The target is a sigma-54 factor interaction domain-containing protein from Actinomycetes.

Target sequence: MPALRYRADELGELARSVLHSLSGGRSLSLSMQVVRVLEGYAWPGNLRELEDVLRYVIARKPVGVVQAPDLPSSCFTGGAPRMSMLEAAQCDVIIQALYEARGNRYQAAELLGIARSSLYRKIDAFGISYIG

Starting nanobody, numbered sequentially like the target: QVQLQESGGGLVQAGGSLRLSCAASGSTRPFVIMGWYRQAPGKQRELVAHSTIFGTTNYADSVKGRFTISRDNAKNTVYLQMNSLKPEDTAVYYCNAVQLLDDVGSEQYWGQGTQVTVSS

Modelled complex:
Amino acid sequence: MPALRYRADELGELARSVLHSLSGGRSLSLSMQVVRVLEGYAWPGNLRELEDVLRYVIARKPVGVVQAPDLPSSCFTGGAPRMSMLEAAQCDVIIQALYEARGNRYQAAELLGIARSSLYRKIDAFGISYIG
Amino acid sequence: QVQLQESGGGLVQAGGSLRLSCAASGSTRPFVIMGWYRQAPGKQRELVAHSTIFGTTNYADSVKGRFTISRDNAKNTVYLQMNSLKPEDTAVYYCNAVQLLDDVGSEQYWGQGTQVTVSS
């Protein structure tokens, strides 16, 4: 199978098909934002990684519309070096704050209790591509 | 000065339940992650469960389905409901809370620990 990074235009359809198969046909769908995130990810683990991501999502949200915070943070860090559990949790909380704030950096920083400039530094240091 | 106060530990028979509580005080900044670690004699401290300030939870595989973490953000308090307890759950349980720093780091705070003992 060709690497998924070369099949970005087909990836949305593939992800929906895999999600449907893994969820047993339950009412679980991908938001447009999530599809764009998946299409922009490099997929270094190819199809196996896509299946693992979607299993992770199903375990956390068995029905409804998958939103950006439902994805593992690795989808937003672009293949960054292996993170500790604490680092991964920090990435998760930053992504959740950006989602809650609809991308407003000032509001997201307030939710996290840090200055806006500190939020930018953390986003840069973790390589977070999610913009809200 | 941030302080974490645990309560709710004790001795219980296998199959029983306990509920741990931990209240954080001494800061007006949000505790973006609160949770529980445990350490049995001769073993490394391991994550049991944590909850983000937005309500997202994560559990160690060994406790999934038996333990439930929850938090009350207004009280800066995290709870761990432990059901179907096994002797293997015997450990000192430590509350953990995390604040983000204004650099790229974070700060962790730890409680003094509360003993949970599960007899067969």
């Amino acid at each position: 199978m060709p690497a998924l990074r070369y099949r970005a235009d087909e990836l949305g359809e593939l992800a929906r098909s895999v999600l449907h198969s893994l969820s047993g046909g339950r009412s679980l769908s991908l938001s447009m934002q999530v599809v764009r995130v998946l299409e922009g990810y490099a997929w270094p683990g190819n199809l196996r990684e896509l299946e693992d991501v979607l299993r992770y999502v199903i375990a956390r949200k068995p029905v409804g519309v998958v939103q950006a915070p439902d994805l593992p943070s690795s989808c937003f860090t672009g293949g960054a070096p292996r993170m500790s559990m604490l680092e991964a949790a920090q990435c998760d909380v930053i992504i959740q704050a950006l989602y809650e704030a609809r991308g407003n950096r000032y509001q997201a920083a307030e939710l996290l209790g840090i200055a806006r400039s500190s939020l930018y530094r953390k986003i840069d240091a973790f390589g977070i591509s999610y913009i809200g | 000065q941030v302080q974490l106060q645990e309560s709710g530990g004790g001795l219980v028979q296998a199959g029983g339940s306990l509920r741990l509580s931990c209240a954080a005080s001494g800061s007006t900044r949000p505790f973006v992650i609160m949770g529980w670690y445990r350490q049995a004699p001769g073993k490394q401290r391991e994550l049991v469960a944590h909850s983000t300030i937005f309500g997202t939870t994560n559990y160690a595989d060994s406790v999934k389905g038996r333990f439930t973490i929850s938090r009350d953000n207004a009280k800066n308090t995290v709870y761990l409901q432990m059901n179907s307890l096994k002797p293997e759950d015997t450990a000192v349980y430590y509350c953990n809370a995390v604040q983000l720093l204004d650099d790229v780091g974070s700060e962790q705070y730890w409680g003094q620990g509360t003993q949970v003992t599960v007899s067969s």

All structures and binding effects here are predictions, drawn from computer-generated interfaces rather than from measurements.

## Step 1: Position 103

What does D103G do in the binder's CDR3?

Result: It is predicted to be harmless. D103 hydrogen-bonds to target K122 through its backbone, so glycine can keep that bond, and it adds one to target S118. Next door, binder D102 loses backbone bonds to target S118 and R121 but packs against S118. The trade appears even, and the starting design remains the reference, the best design so far.

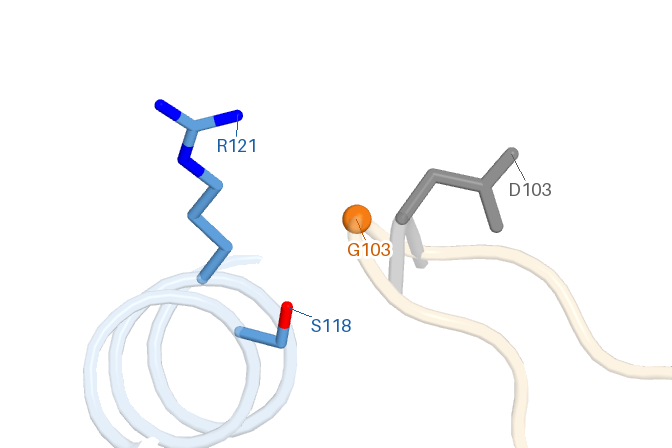
D103G near target S118 and R121, with the old side chain gray, the new one orange and target residues blue. The close-ups each come from a single predicted structure, whose polar contacts are dashed; the text goes by what most predictions agree on, which may be fewer bonds.

## Step 2: Positions 53, 100 and 102

How does the binder fare with I53L in CDR2 plus L100I and D102S in CDR3?

Result: It is predicted to bind more weakly, and the edits are dropped. Position 53 only grazes the target with either side chain. I100 keeps target I114 and K122 but loses Q90 and L112. Of D102's hydrogen bonds to target A115, S118 and R121, serine retains only the backbone bond to S118. The thinner CDR3 contacts may explain the loss, though no single edit can be blamed.

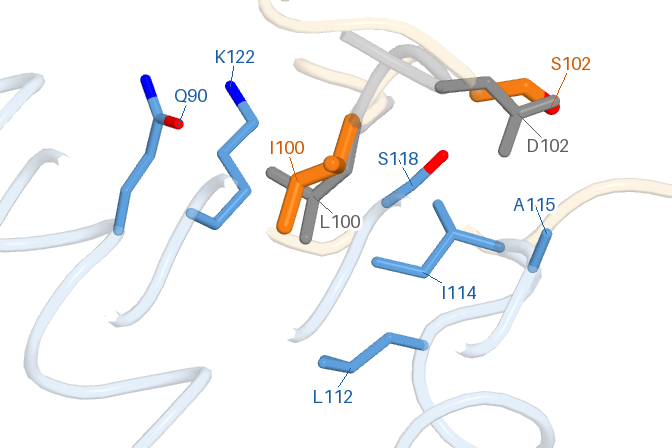
L100I and D102S beside target Q90, L112, I114, A115, S118 and K122.

## Step 3: Position 33

What happens when I33V shortens a CDR1 side chain?

Result: The predicted effect is neutral, so the reference stands. I33 rests against target A89, whereas valine only brushes A89 and V93. Binder T52 meanwhile settles against target V93. Close packing from position 33 seems dispensable.

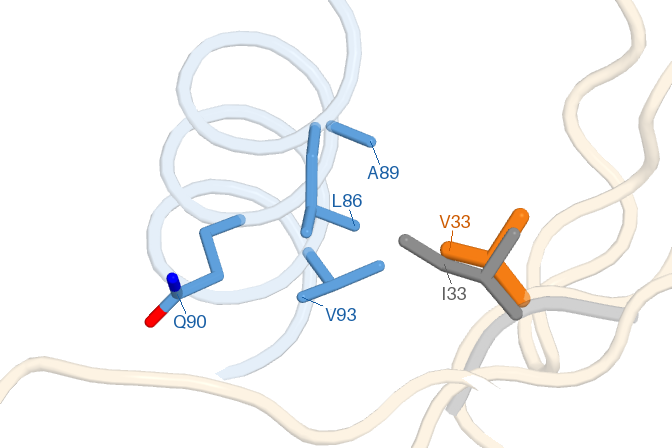
I33V with target L86, A89, Q90 and V93.

## Step 4: Positions 32, 101 and 104

What comes of combining V32F in CDR1 with L101Q and V104D in CDR3?

Result: The combination underperforms in silico and is set aside. The bulkier F32 keeps target L112 but exchanges V93 for L111, while binder F54 loses its own contact with L111. Q101 preserves the backbone bond to target K122. D104 forms a salt bridge with target R121 in place of valine's packing on R121 and A125. Crowding at 32 or lost nonpolar contact at 104 could be responsible, but the edits are not tested separately.

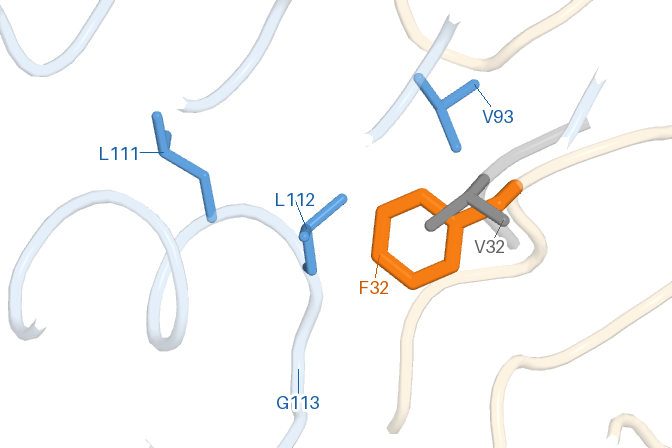
V32F among target V93, L111, L112 and G113.

## Step 5: Positions 101, 102 and 106

How does CDR3 respond to L101I, D102M and S106I together?

Result: Predicted binding is about the same, and none is kept. I101 holds the backbone bond to target K122. M102 gives up aspartate's hydrogen bonds and scarcely reaches target S118. I106 replaces serine's bond to target Q90 with packing on L86 and Q90, while binder V98 loses contact with L86. The new packing may offset the missing bonds, or those bonds may be worth little.

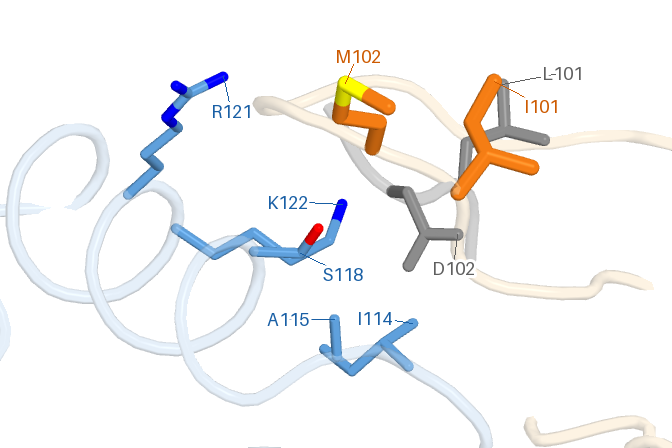
D102M and L101I near target I114, A115, S118, R121 and K122.

## Step 6: Position 104

What is the effect of V104T in CDR3?

Result: The edit is predicted to be harmless, leaving the reference in place. Threonine has nearly the shape of valine and lies against the same target residues, R121 and A125. With that packing preserved, a hydroxyl group appears acceptable.

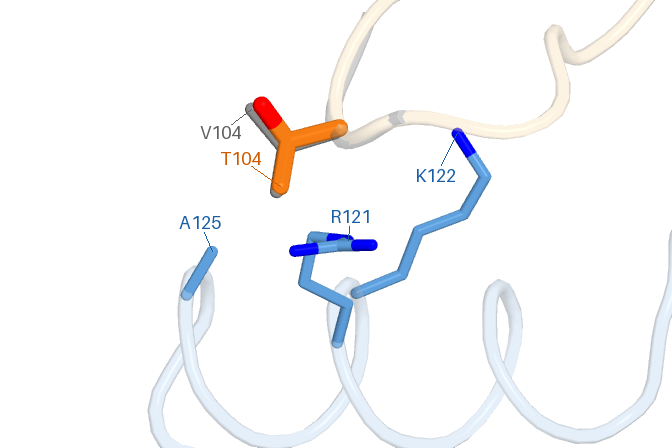
V104T against target R121, K122 and A125.

## Step 7: Position 101

What follows when L101P puts a proline into CDR3?

Result: There is no predicted gain or loss, and leucine stays. The backbone bond to target K122 survives, consistent with a role for the carbonyl, which proline retains. Binder T52 and T56 lose their bonds to target Q96, and binder L100 loses contact with target I114, without an evident net cost.

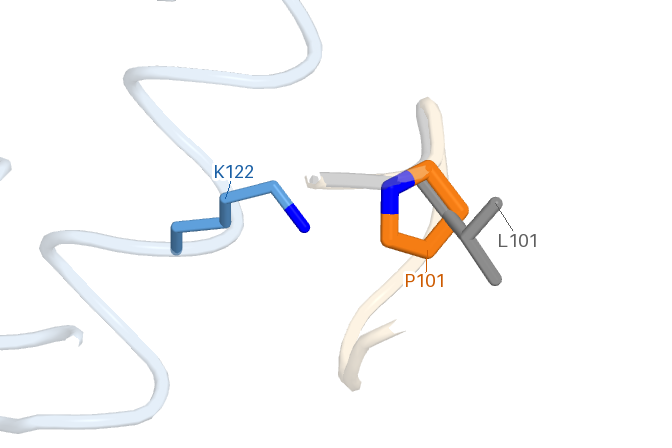
L101P beside target K122.

## Step 8: Position 106

How does a negative charge from S106D affect CDR3?

Result: The variant matches the reference in silico and is not adopted. Aspartate accepts a hydrogen bond from target Q90, serine's partner, and also packs against it. Binder V98 loses contact with target L86. The charge has no salt-bridge partner, which may be why it adds nothing.

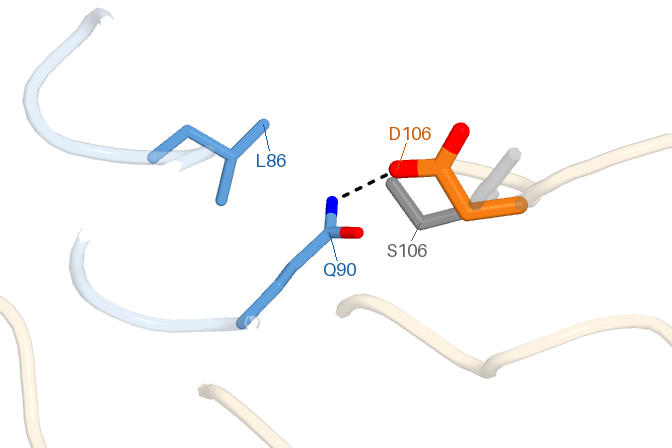
S106D with target L86 and Q90.

## Step 9: Position 33

What does I33L, a change of branching in CDR1, do?

Result: It is predicted to be neutral, so isoleucine remains. Leucine makes only glancing contact with target A89, and target V93 gains binder T52 as a partner while losing binder F54. As with valine, a looser fit at 33 seems to matter little.

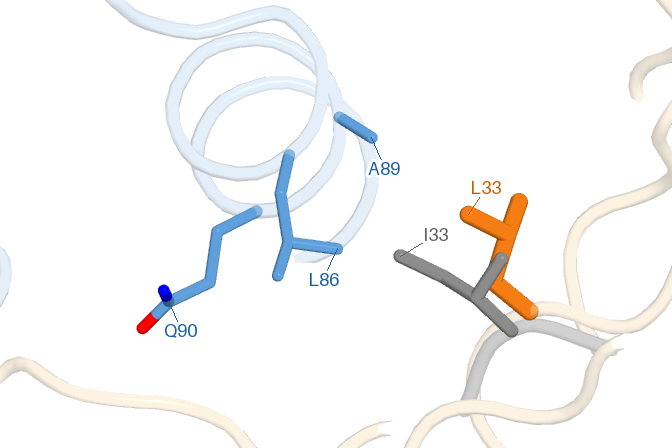
I33L near target L86, A89 and Q90.

## Step 10: Positions 32, 100 and 103

How does the binder fare with V32I in CDR1 plus L100F and D103G in CDR3?

Result: It is predicted to bind more tightly and becomes the reference, carrying all three edits forward. F100 keeps target Q90, L112 and K122 and reaches I94 instead of I114. I32 stays on target V93 but leaves L112, and G103 again adds a backbone bond to target S118. The gain comes even though binder T52 and T56 lose their bonds to target Q96.

D103G alone is neutral in step 1, which points toward the other edits or the combination. An aromatic ring may fill the largely nonpolar site around position 100 better than leucine, but L100F is not isolated.

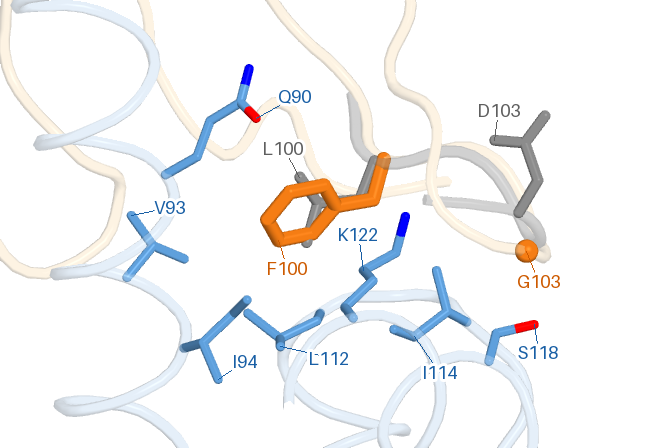
L100F and D103G with target Q90, V93, I94, L112, I114, S118 and K122.

## Step 11: Position 100

What happens when F100W enlarges this CDR3 ring?

Result: Predicted binding holds level, and phenylalanine stays. Tryptophan keeps the old partners, adds target V93 and I114, and hydrogen-bonds to target Q90. In CDR1, however, binder R29, P30 and I32 lose contacts with target G113, L112 and V93, respectively. The larger ring may gain its contacts at that loop's expense.

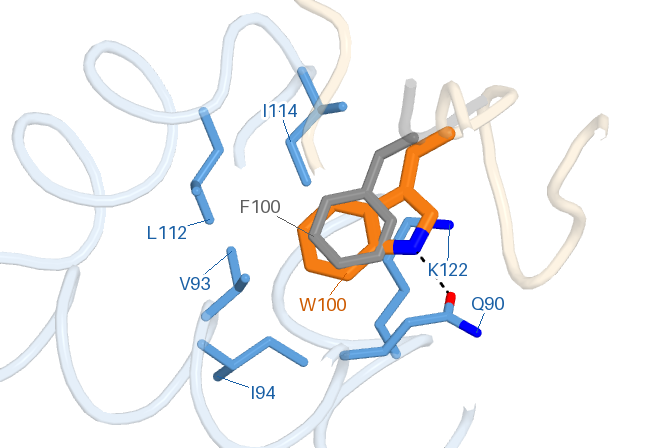
F100W among target Q90, V93, I94, L112, I114 and K122.

## Step 12: Positions 29, 100 and 106

What is the joint effect of R29W in CDR1 with F100M and S106Q in CDR3?

Result: The set is predicted to be harmful and is discarded. W29 lies against target G113 without arginine's hydrogen bond to its backbone. Q106 trades the bond to target Q90 for packing on L86. M100 touches all of phenylalanine's partners plus target I114, although it is more flexible than a ring. Binder D102 and G103 also lose bonds to target A115 and S118, respectively. Lost polar contacts or the missing ring could each contribute.

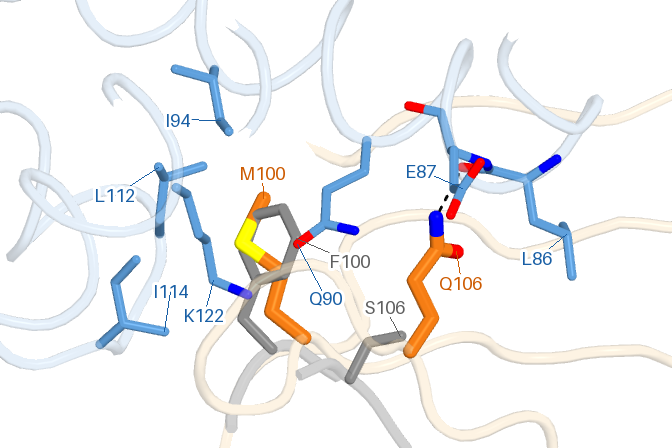
F100M and S106Q near target L86, Q90, I94, L112, I114 and K122.

## Step 13: Position 58

What does N58S do in CDR2?

Result: It is predicted to be harmless, and the reference is unchanged. Asparagine and serine both just skim target M85, so shortening this side chain appears to remove little.

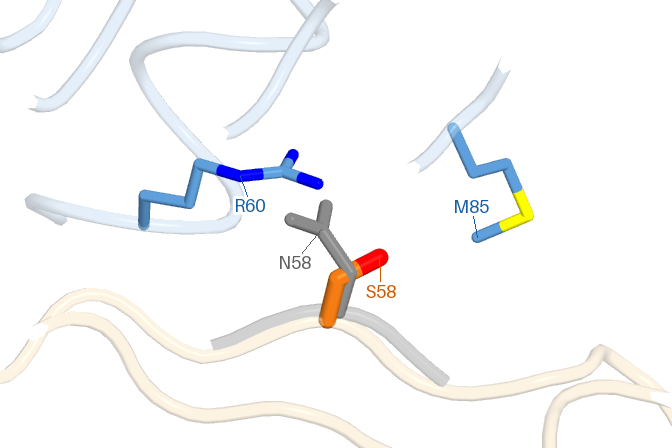
N58S with target R60 and M85.

## Step 14: Position 56

How does T56K, a long, positively charged side chain in CDR2, affect the design?

Result: The variant outperforms the reference in silico and replaces it. Binder T56 has no stable contact in the previous reference. Lysine forms a salt bridge with target D92, packs along target D92 and Y56, and hydrogen-bonds to target Y56 and the backbone of target P69 and L71.

This edit is made alone, so the predicted gain belongs to it. The likely reason is that lysine can reach a cluster of oxygen atoms well suited to its positive amino group.

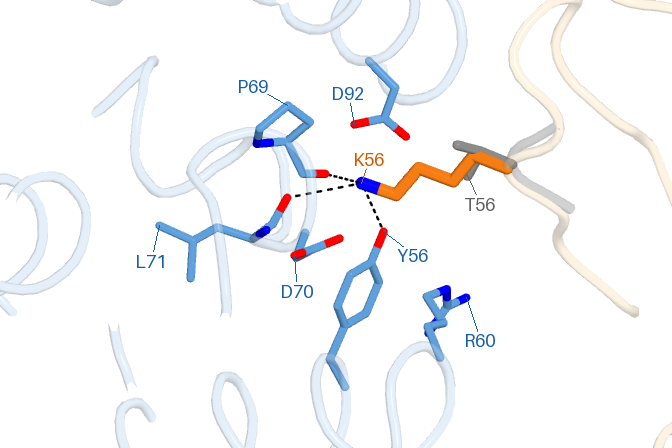
Binder edit T56K among target Y56, R60, P69, D70, L71 and D92.

## Step 15: Position 100

What comes of adding a hydroxyl to the CDR3 ring with F100Y?

Result: No change in binding is predicted, and F100 is retained. Tyrosine keeps the existing packing, extends it to target V93 and I114, and hydrogen-bonds to the backbone of target Q90. The contacts do not explain why these additions bring no gain.

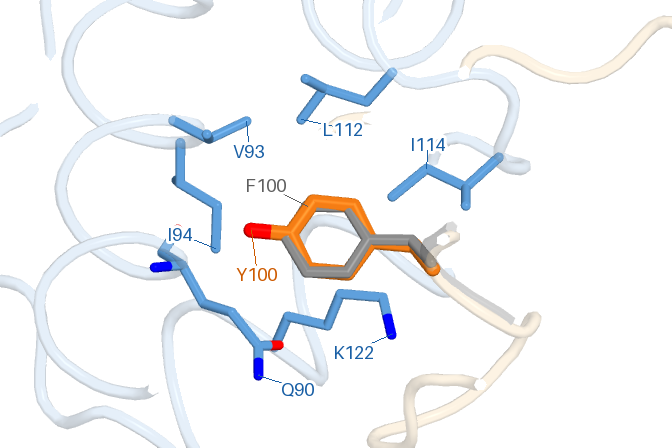
F100Y with target Q90, V93, I94, L112, I114 and K122.

## Step 16: Position 52

How does the binder respond to T52D in CDR2?

Result: This is a predicted loss, so threonine stays. Both side chains pack on target V93, but aspartate puts a charge against that nonpolar surface, probably shedding water without compensation. Binder K56 also loses its bond to the backbone of target L71, suggesting some disturbance of its site.

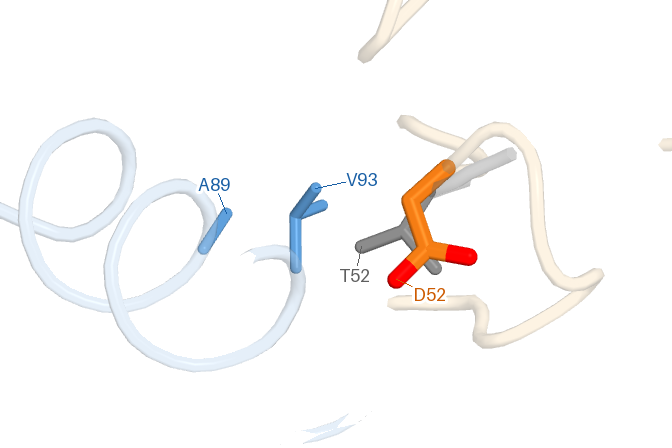
T52D beside target A89 and V93.

## Step 17: Position 54

What happens when F54K replaces a CDR2 ring with a positive charge?

Result: The swap is predicted to be neutral and is not carried forward. F54 covers target V93, Q96, A97 and E100. Lysine gives up V93 and A97, keeps Q96 and E100, and forms a salt bridge with E100. The charge pair may roughly repay the lost packing.

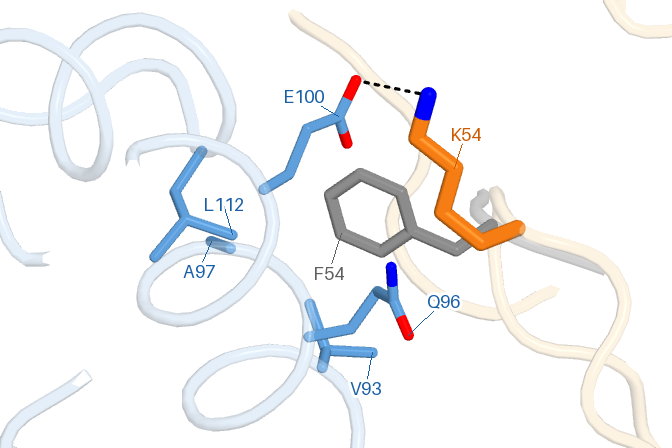
F54K near target V93, Q96, A97, E100 and L112.

## Step 18: Position 101

What does removing a CDR3 side chain with L101G do?

Result: The variant performs like the reference in silico, and leucine stays. Glycine keeps the backbone bond to target K122, as every residue tried here does. Binder D102 loses its hold on target A115 and S118, while binder F100 gains packing on target V93 and I114. The side chain at 101 appears to contribute little.

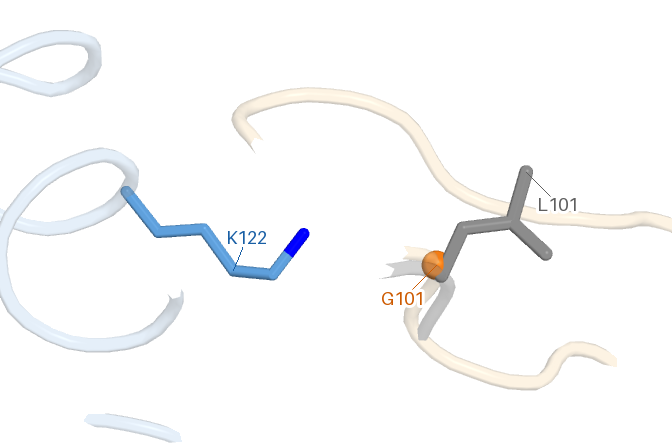
L101G next to target K122.

## The resulting design

The best design overall comes from step 14 and carries V32I, T56K, L100F and D103G. It is predicted to bind far more tightly than the start, and its interface is modelled with confidence.

Final sequence: QVQLQESGGGLVQAGGSLRLSCAASGSTRPFIIMGWYRQAPGKQRELVAHSTIFGKTNYADSVKGRFTISRDNAKNTVYLQMNSLKPEDTAVYYCNAVQFLDGVGSEQYWGQGTQVTVSS

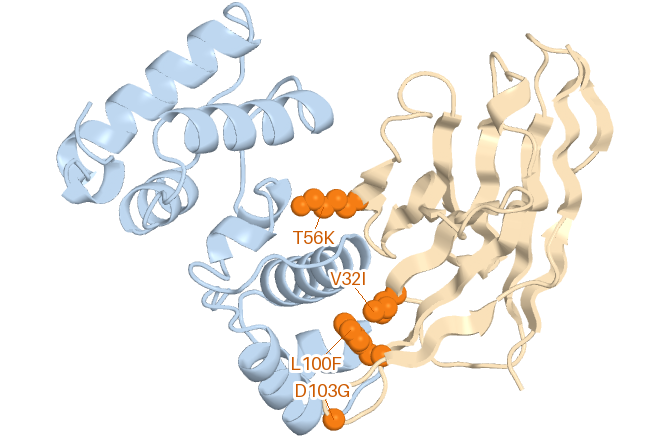
The whole final complex, with the target pale blue, the binder pale orange and side chains that differ from the start as orange spheres.

## What this target wants from a binder

The predictions favor lysine at binder position 56, where it pairs with target D92 and bonds to target Y56, P69 and L71. This is the clearest single-edit gain. They also favor an aromatic residue at binder position 100, against target Q90, I94, L112 and K122. Phenylalanine, tyrosine and tryptophan perform alike, although the ring's benefit is inferred from combined edits.

Around target V93, the favored design has an aliphatic residue at binder position 32 and an uncharged one at 52. Binder position 54 can either cover this helix with a ring or pair a lysine with target E100.

Binder residues 101, 103 and 105 hold target K122 through their backbone, and the side chains tried at 101 and 103 seem to matter little. Binder position 104 accepts valine or threonine against target R121 and A125, while 33, 58 and 106 tolerate modest changes.

The predictions argue most directly against aspartate at binder position 52. Phenylalanine at 32, aspartate at 104, tryptophan at 29, and isoleucine or methionine at 100 are also suspect, but appear only in losing combinations. Extra contacts alone do not ensure a predicted gain, especially when a neighboring loop gives up its own.